# Reading a Mixed Surface: A Minibinder against a Dehydratase

How does a small protein hold a surface that offers several kinds of chemistry at once? The site here, on 4a-hydroxytetrahydrobiopterin dehydratase from Cyanophyceae, combines aromatic rings, a lysine, acidic side chains, and strands and loops whose backbone groups can hydrogen-bond. Greasy surfaces suit the rings, opposite charges suit the ions, and polar groups suit the backbone. A binder must offer each in the right place.

The structures and the rankings below all come from computation; no assay has tested them.

Target sequence: MVLANKANSSPEDIGANLTPDEIKDSLGVLTGWDLVDGHHLHKAWTFQDFSSALDWVSHAGAICEKQGHHADFKLGWGYAEAITYTHQSEGLTRADIALATELDSIEGVDMS

Starting minibinder, 92 residues: QNPRNRGLTFLLGALAEVDGQPLVLNVFRDEEGRLVVRRNRGDDQREILRSADKAAIAAKVRELDAEYGFHYQNNNQERETLIEAIEILLAQ

A model of the two together, with the target as the first chain:
């Protein structure tokens, strides 16, 4: 049996924007992510210094490349922030939730 | 390790925004077992309190949280407030 996917990636493959209820359910499972203006997810992490924050962002960047979905990051001494939404749909899709979930899995970096 | 943190063990951090700029609160433990509260705005890093007096540390953290409204989360665990986190830390 062919479980075939379409080899192409199209806008439909990203999925539709999440409904408000789907967003609420996702935020209930995620840790520390906030919905901003009904439009994007935002989370911040704190660290003891700049190099720890940079190392976290490097791990987060590798996850973005692997998933093919990219957050915006802010980075400074002792903190990093991530912002994710789906530009093509001007809202949140399953891709944003998948990214947020994997960013939450980063370990081995001293963070709070 | 960063030289500014020599002899310090990182315990927790929290983030606030003041006039559009990040403000980081860090709590460390020094080699003598005292807690060290440091407030950082980029490279402008200020030790606010270093004490073995747990009540003094808790009071200072409450004061700073009331002033700035820090966001805290426990290393990607369930969200708790900064005040809850410091109370747990001090109850060890």
């Amino acid at each position: 049996m062919v479980l075939a996917n379409k080899a192409n990636s199209s806008p439909e493959d990203i999925g539709a924007n999440l409904t408000p209820d789907e967003i609420k359910d996702s935020l209930g499972v995620l840790t520390g992510w906030d919905l901003v203006d009904g439009h994007h997810l935002h989370k911040a992490w704190t660290f003891q210094d700049f190099s720890s924050a940079l190392d976290w962002v490097s791990h987060a960047g590798a996850i973005c490349e692997k998933q093919g979905h990219h957050a915006d990051f802010k980075l400074g001494w002792g903190y990093a922030e991530a912002i994710t939404y789906t530009h093509q749909s001007e809202g949140l899709t399953r891709a944003d939730i998948a990214l947020a979930t994997e960013l939450d899995s980063i370990e081995g970096v001293d963070m709070s | 390790q960063n030289p500014r943190n020599r002899g310090l063990t990182f315990l927790l951090g929290a983030l606030a925004e003041v006039d559009g700029q990040p403000l980081v609160l860090n709590v460390f433990r020094d080699e003598e077992g005292r807690l060290v509260v440091r407030r950082n705005r980029g490279d402008d890093q200020r030790e606010i309190l270093r004490s073995a007096d747990k009540a003094a540390i808790a009071a200072k953290v409450r004061e700073l949280d009331a002033e700035y409204g820090f966001h805290y989360q426990n290393n990607n665990q369930e969200r708790e407030t900064l005040i809850e986190a410091i109370e747990i830390l001090l109850a060890q």

In the starting model, binder Phe10 lies against target Phe47, while binder Leu15, Pro22 and Val24 cover target Tyr79. Binder Asn2, Arg4, Asn40 and Gln45 surround target Trp77. Binder loop residues 73 to 79 reach target Lys43, Asp104 and the stretch around Gly32. Each candidate below changes the working design, which is the best one so far.

## 1. H71K

Binder residue 71 sits in a loop and has no steady target contact. What does a lysine do there in place of histidine?

The replacement ranks better, and it becomes the working design. Lys71 forms a salt bridge with target Asp34, and binder Gln73 gains a hydrogen bond to the backbone of target Gly32. Binder Asn76 loses its packing on target Asp104. The likely reason for the gain is charge: lysine is reliably positive, histidine usually is not, and Asp34 is negative.

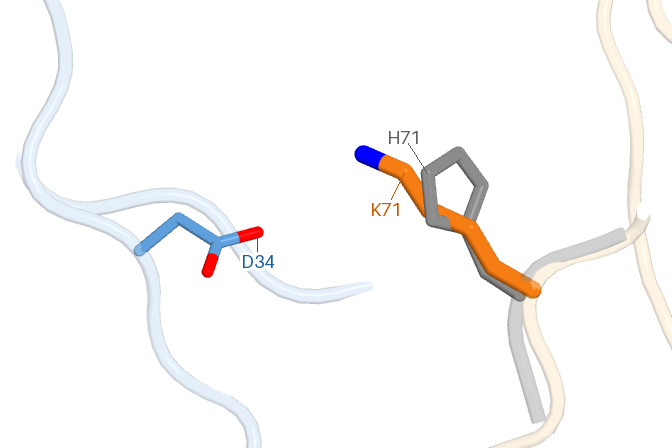
H71K beside target Asp34, with the old side chain in gray, the new one in orange and the target in blue. These views use one predicted model apiece and draw its polar contacts as dashes; the text follows the consensus of the predictions, so the two can differ.

## 2. N74M

Binder Asn74 is a loop residue near the target. Would a longer, greasier methionine serve better?

It scores far below the working design, which stays as it was. Asn74 makes only light contact with target Thr31 and Ser112, and Met74 holds no steady contact at all. Binder Asn76 regains packing on target Asp104, but this does not rescue the score. Perhaps the nonpolar side chain is left without a greasy partner.

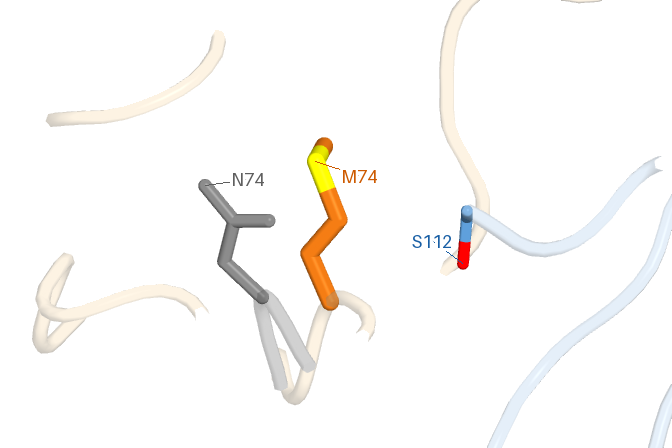
N74M, with target Ser112 drawn.

## 3. G13S/P22V/Q45V/N75M

Three of these replacements fall on binder strands and one, at 75, in a loop. Can the interface take all four?

Together they are predicted to be strongly deleterious, and the candidate is dropped. In the working design, the backbone of Gly13 hydrogen-bonds to target Thr46 and Ser112, Pro22 packs on target Tyr79, Gln45 on target Trp77, and Asn75 on target Trp45. The model of the variant settles on no reliable placement, so its contacts cannot be read and no single replacement can be blamed.

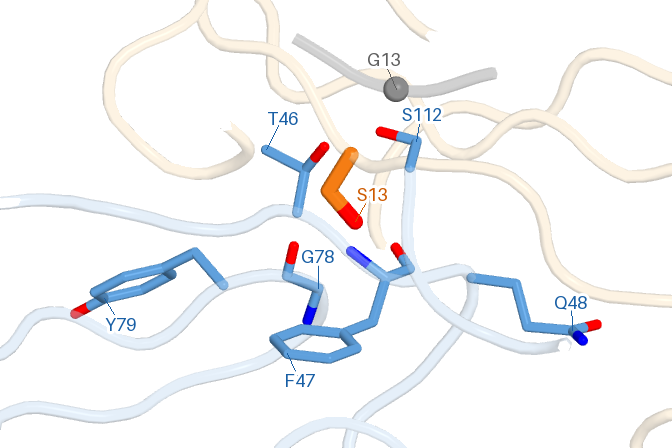
G13S laid onto the earlier design's pose, with target residues including Thr46, Tyr79 and Ser112.

## 4. A14N

Binder Ala14 lies on the first strand, next to Gly13. What follows from giving it a polar, larger side chain?

A14N ranks worse, so alanine stays. Residue 14 itself changes little, grazing target Thr46 before and after. The losses are elsewhere: Lys71 no longer bridges to target Asp34, and Gln73 drops its hydrogen bond to the backbone of Gly32, although Asn76 packs on target Asp104 again. The added bulk may disturb the fit, but the local contacts do not show how.

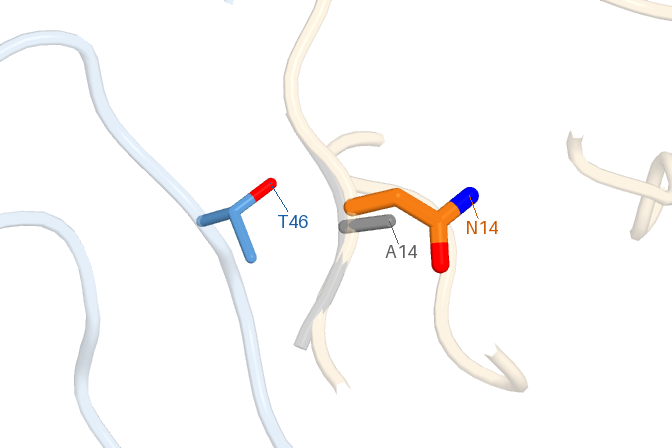
A14N beside target Thr46.

## 5. R79K

Arginine and lysine are both positive. Are they interchangeable at binder loop position 79?

Not according to the model: the replacement is expected to hurt, and Arg79 is kept. In the working design Arg79 only brushes target Gly32, whereas Lys79 has no steady contact. Gln73 also loses its hydrogen bond to the backbone of Gly32. Keeping the charge is evidently not enough, and arginine's larger head group, with more hydrogen-bonding capacity, may be part of the difference.

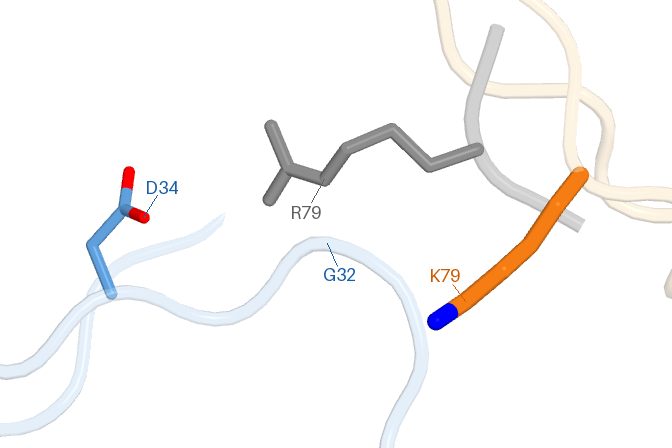
R79K, with target Gly32 and Asp34 drawn.

## 6. G13A/N74Q/N76G

This candidate adds a methyl group at strand position 13, lengthens the side chain at loop position 74 and removes the one at 76. How does the trio fare?

It ranks far worse, and nothing is carried forward. Before the change, the Gly13 backbone bonds to target Thr46 and Ser112, Asn74 lightly touches target Thr31 and Ser112, and the Asn76 side chain hydrogen-bonds to the backbone of target Asp104. Glycine has no side chain with which to make that last bond. The new model is too uncertain to show more, or to separate the three effects.

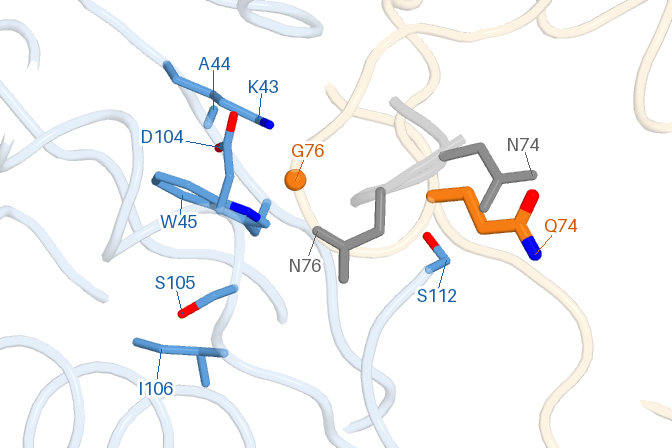
N76G and N74Q laid onto the earlier design's pose, near target residues including Lys43, Trp45 and Asp104.

## 7. F10S/F28D/N76H

Two phenylalanines on neighboring binder strands become polar, and loop residue Asn76 becomes histidine. Can the site do without those rings?

The combination is predicted to impair binding severely, and the working design stands. Phe10 packs on target Phe47, Gln48 and Ser112; Ser10 keeps only Gln48. Asp28 merely grazes Gln48, where Phe28 packed, and His76 loses the bond to the backbone of Asp104. The binder shifts, costing Asn2, Arg4 and Asn5 contacts too. A small polar serine probably cannot replace an aromatic ring against Phe47, though the three changes are not separated.

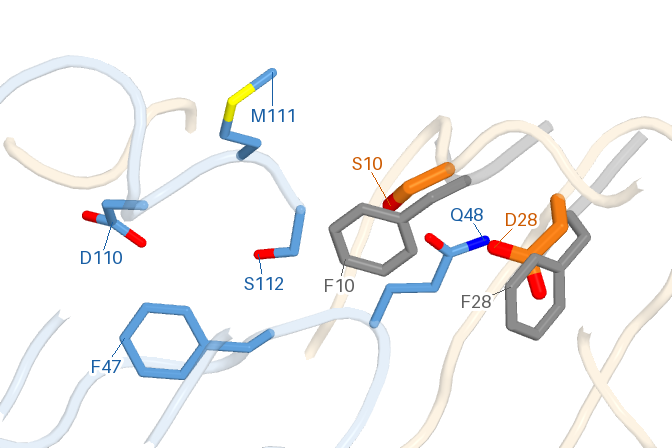
F10S and F28D, with target residues including Phe47, Gln48 and Met111.

## 8. N2T/F10I/K71M/N76A

Here Phe10 becomes another greasy residue, isoleucine, while three loop positions also change. Is the result any better tolerated?

No: it scores far below the working design and is set aside. At stake are Asn2's contacts with target Asp49 and Trp77, Phe10's packing on Phe47, the Lys71 salt bridge to Asp34 and Asn76's bond to the Asp104 backbone. Uncharged methionine cannot form a salt bridge, which may contribute. With no dependable pose, the share of each replacement stays unknown.

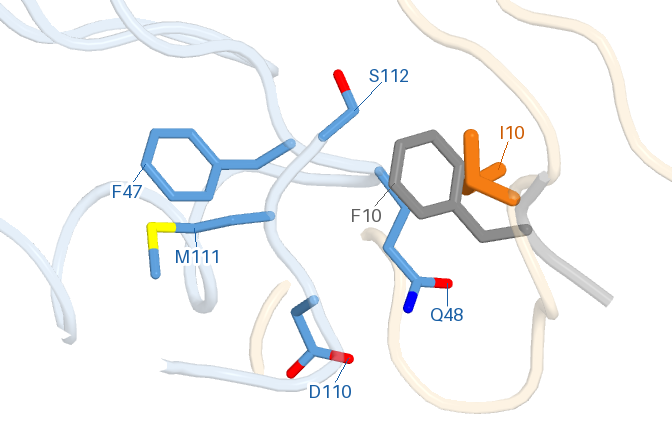
F10I laid onto the earlier design's pose, with target residues including Phe47, Gln48 and Met111.

## 9. L15F/N26Q/N76T

Strand residue Leu15 gains an aromatic ring, strand residue Asn26 gains one methylene, and loop residue Asn76 becomes threonine. Do the three work together?

As a set they are predicted to be beneficial, and all three enter the working design. Leu15 packs on target Tyr79 alone; Phe15 reaches target Ala44, Tyr79 and Glu81. The Gln26 side chain hydrogen-bonds to the backbone of both Phe47 and Gln48, where Asn26 reached only Phe47. Against that, residue 76 loses its bond to the Asp104 backbone and Phe28 its packing on Gln48. The larger ring and longer amide plausibly help, but neither is tested alone.

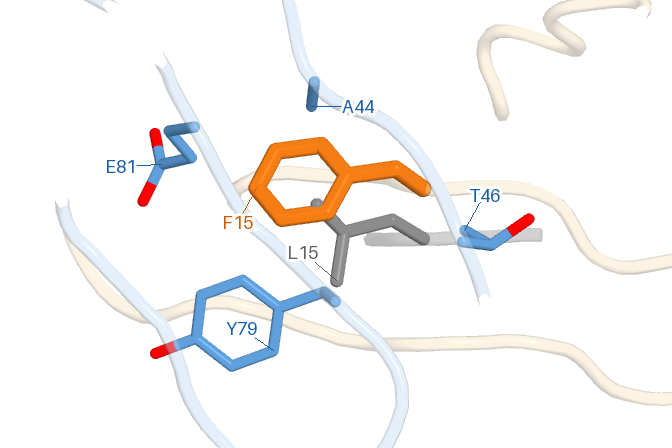
L15F beside target Ala44, Thr46, Tyr79 and Glu81.

## 10. R39S/Q73N/N74M/E80R

Methionine returns at loop position 74, now with a shorter amide next door at 73. Strand residue 39 and loop residue 80 change as well. Does the new company matter?

This candidate ranks better, and all four replacements are carried forward. Met74 now packs on target Thr46 and Met111, and the Asn73 side chain bonds to the backbone of target Ala44 while still packing on Lys43. Residues 39 and 80 touch nothing steadily before or after, and Gln45 loses its packing on Trp77. Methionine seems to pay when it finds nonpolar company such as Met111, but which change permits this is not isolated.

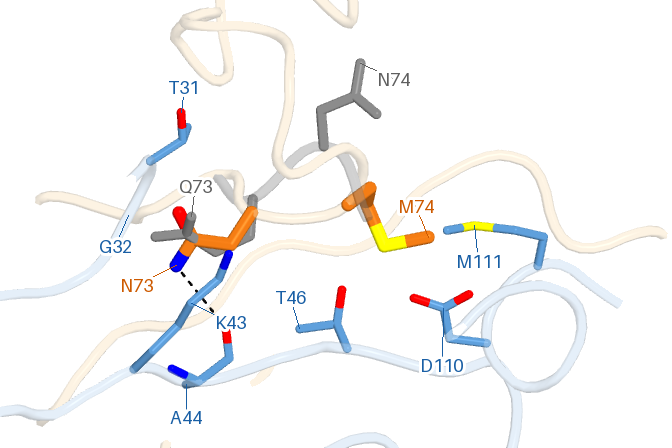
Q73N and N74M, with target residues including Lys43, Ala44, Thr46 and Met111.

## 11. P22L/Q26D/N40S

All three positions lie on binder strands. What happens when proline becomes leucine, glutamine becomes aspartate and asparagine becomes serine?

The set is expected to hurt badly, and the working design is unchanged. It puts at risk Pro22's packing on target Tyr79, Gln26's side-chain bonds to the backbone of Phe47 and Gln48, and Asn40's hydrogen bond to and packing on Trp77. Aspartate is shorter than glutamine and negatively charged, so it may not replace those bonds. The modelled pose is unreliable, which leaves this an inference.

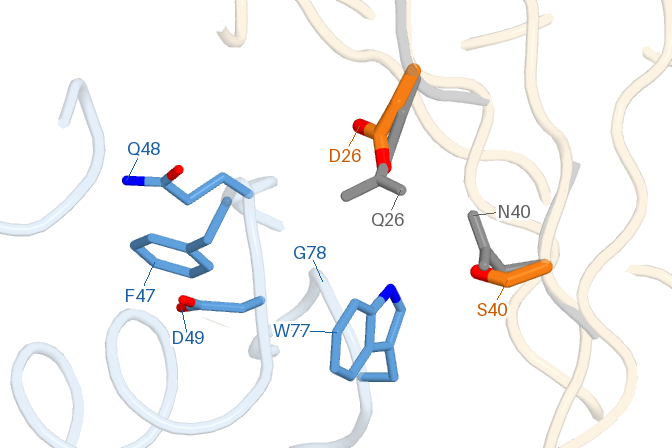
Q26D and N40S laid onto the earlier design's pose, with target residues including Phe47, Gln48 and Trp77.

## 12. R4D/F10N/V24N/Q45Y

Loop residue Arg4 reverses its charge, strand residues Phe10 and Val24 become asparagine, and strand residue Gln45 becomes tyrosine. Does the added ring offset the rest?

It does not: the candidate ranks far worse and is discarded. In the working design Arg4 packs on target Trp77, Phe10 on Phe47 and Gln48, and Val24 on Gly78 and Tyr79, while Gln45 scarcely meets Trp77. Two greasy side chains become polar where they face aromatic rings, a probable cost. No trustworthy pose emerges to confirm it.

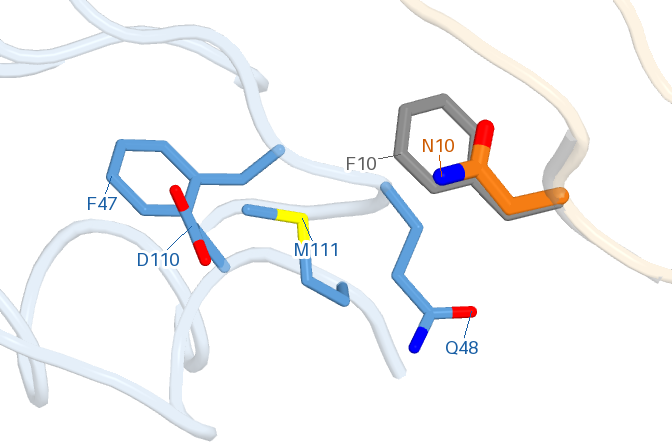
F10N laid onto the earlier design's pose, with target Phe47, Gln48, Asp110 and Met111.

## 13. Q26Y

Tyrosine can hydrogen-bond and also pack. Is it an upgrade for Gln26 on the second strand?

Alone, this replacement scores far below the working design, so glutamine remains. Tyr26 keeps a side-chain bond to the backbone of target Phe47 and packs on Gln48, but gives up the bond to Gln48's backbone. Asn2 and Val24 even gain packing, on target Asp49 and Thr46. The contact list does not account for so large a drop; tyrosine's bulk may be a factor.

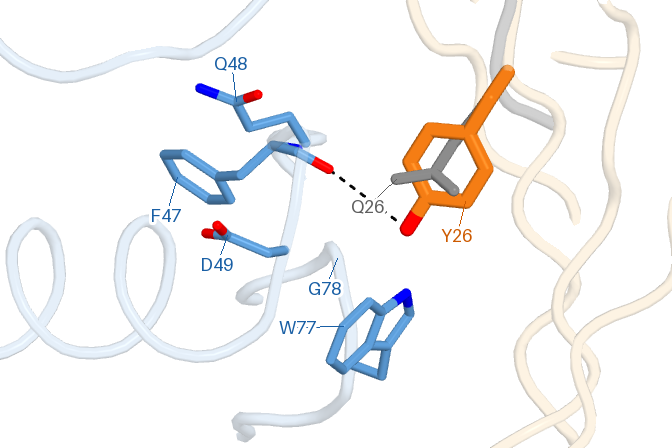
Q26Y, with target residues including Phe47, Gln48 and Trp77.

## 14. G13S/F15R/Q45E/T76G

Arginine at strand position 15 could meet target Glu81. Is that worth losing the ring, with strand positions 13 and 45 and loop position 76 changing too?

The group is predicted to be strongly deleterious, and Phe15 stays. Arg15 does form a salt bridge with Glu81 and still packs on Ala44 and Tyr79, and Ser13 adds a side-chain bond to Thr46. But Gly76 loses Thr76's contacts with target Thr31 and Asp104, and Val24 comes off Tyr79. Glycine's missing side chain explains part of that loss; the separate costs cannot be assigned.

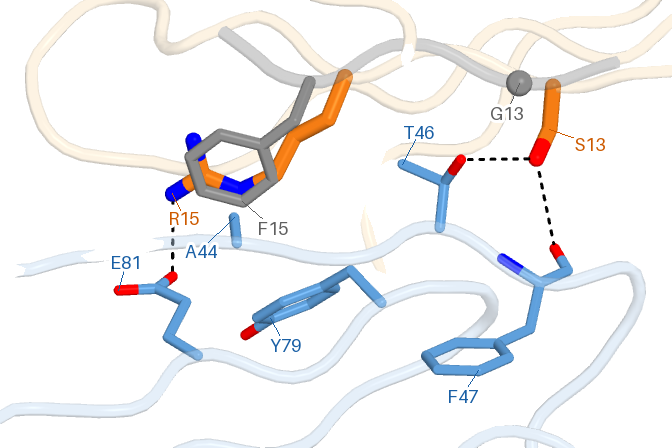
F15R and G13S, with target residues including Ala44, Thr46, Tyr79 and Glu81.

## 15. N5S/F10L/P22A/R79H

Each replacement is smaller than the original, at loop positions 5 and 79 and strand positions 10 and 22. Can trimmed side chains still reach?

Binding is predicted to be much impaired, and none of the four is kept. All four positions lose their steady contacts: Asn5 with the Gln48 backbone, Phe10 with Phe47 and Gln48, Pro22 with Tyr79, and Arg79 with the backbone of target Gly28 and Leu30. The pose also shifts, loosening Gly13, Gln26 and Met74. Reduced size is a reasonable suspect, shared among the four.

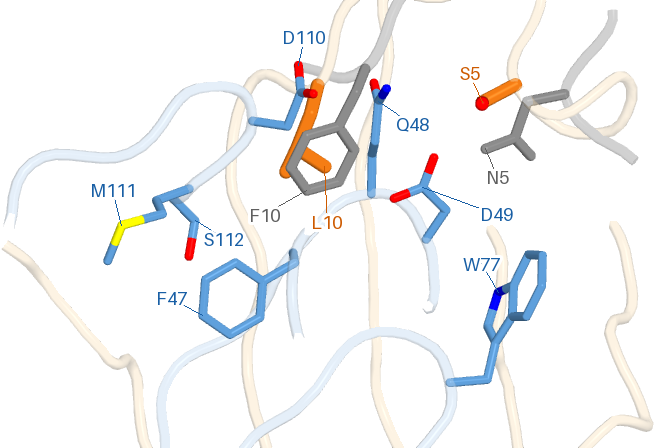
F10L and N5S, with target residues including Phe47, Gln48, Trp77 and Met111.

## 16. E78R

Binder Glu78, in the loop, flips from negative to positive. Does the target notice?

Hardly: the replacement is predicted to be neutral, and the working design keeps Glu78. Residue 78 just grazes target Thr31 in both versions. Met74 loses its packing on Met111, yet the ranking barely moves. With no close partner for either charge, a small effect is unsurprising.

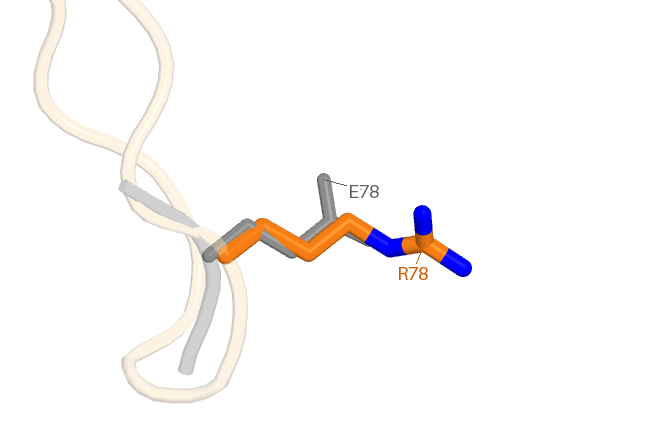
E78R, with no target residue close enough to be drawn.

## 17. F10S/T76H/E78L

Serine at strand position 10 comes back, joined by histidine at 76 and leucine at 78 in the loop. Does the improved background absorb them?

The candidate ranks far worse and goes no further. Ser10 only skims target Gln48 and Ser112, losing Phe47. His76 keeps a backbone bond to Thr31 but loses both contacts with Asp104, and Leu78 touches nothing steadily. Asn2 and Val24 gain packing, while Met74 leaves Met111. Losing the ring at 10 is again the likeliest cost, though not an isolated one.

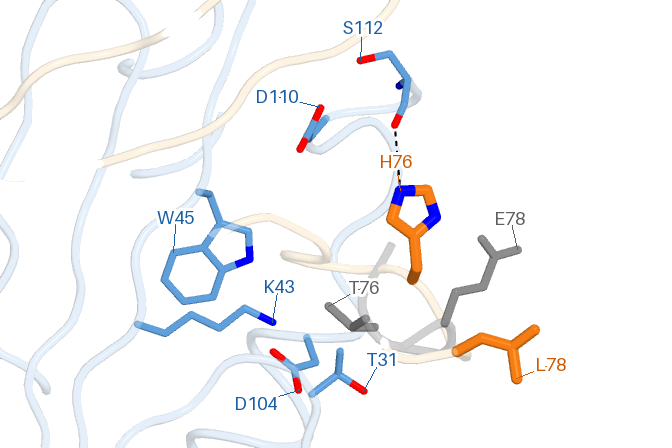
T76H and E78L, with target residues including Thr31, Lys43 and Asp104.

## 18. F10L/F28A/N40Y/R79Y

Two strand phenylalanines shrink, while strand residue Asn40 and loop residue Arg79 become tyrosines. Does the binder stay in place?

It moves to a different pose and scores far below the working design, which is retained. Leu10 now meets target Ser51 and Asp55, and Tyr40 packs on His59. Ala28 and Tyr79 have no steady contact, so Arg79's bonds to the backbone of Gly28 and Leu30 are gone. Less aromatic surface may weaken the original anchoring, but four changes at once leave the cause open.

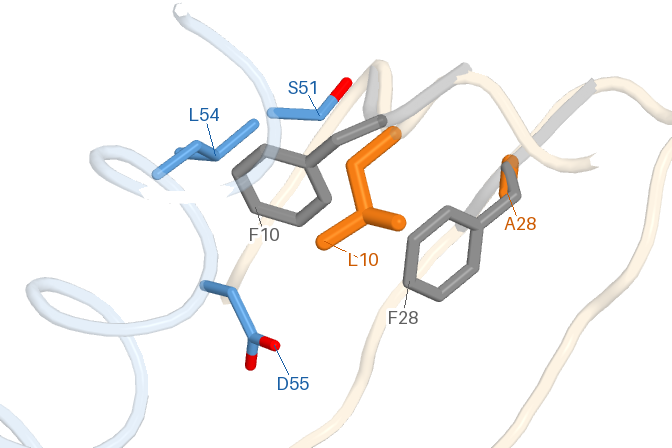
F10L and F28A, with the old binder laid onto the new pose and target Ser51, Leu54 and Asp55 drawn.

## The design that remains

The overall best is the working design completed by R39S/Q73N/N74M/E80R, which also carries H71K and L15F/N26Q/N76T. It ranks far better than the starting design, and its predicted interface is confident.

Final sequence: QNPRNRGLTFLLGAFAEVDGQPLVLQVFRDEEGRLVVRSNRGDDQREILRSADKAAIAAKVRELDAEYGFKYNMNTQERRTLIEAIEILLAQ

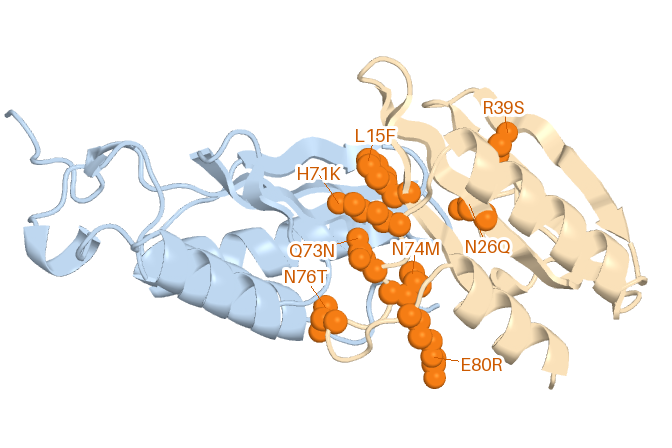
The whole final complex, with the target in pale blue, the binder in pale orange and the side chains that differ from the start as orange spheres.

## What this target wants from a binder

The predictions favor an aromatic ring at binder position 10, against target Phe47. Serine, isoleucine, asparagine and leucine all appear there only in candidates that rank far worse, though always with other changes. Position 15 also favors phenylalanine, over target Ala44, Tyr79 and Glu81; arginine's salt bridge does not save its group. Pro22 and Val24 complete the greasy cover on Tyr79, and no set that alters them does well.

Polar reach matters beside the rings. Gln26 suits the backbone of Phe47 and Gln48, and tyrosine there is costly even alone. Asn40 serves Trp77, and Asn73 serves Lys43 and the Ala44 backbone. Position 71 wants a positive charge for Asp34, the clearest single gain. Arg79 is better kept, since even lysine ranks worse. Threonine at 76 reaches Thr31 and Asp104 in the final model, while glycine, alanine and histidine appear only in losing sets.

Avoid adding bulk at Ala14, and be wary of it at Gly13, where the evidence comes only from groups. Treat Met74 as dependent on its surroundings: it is harmful alone in an early background, yet part of a later gain. Position 78 tolerates a charge reversal, so it offers little leverage. Above all, a new contact does not guarantee a better design; the whole pose has to hold.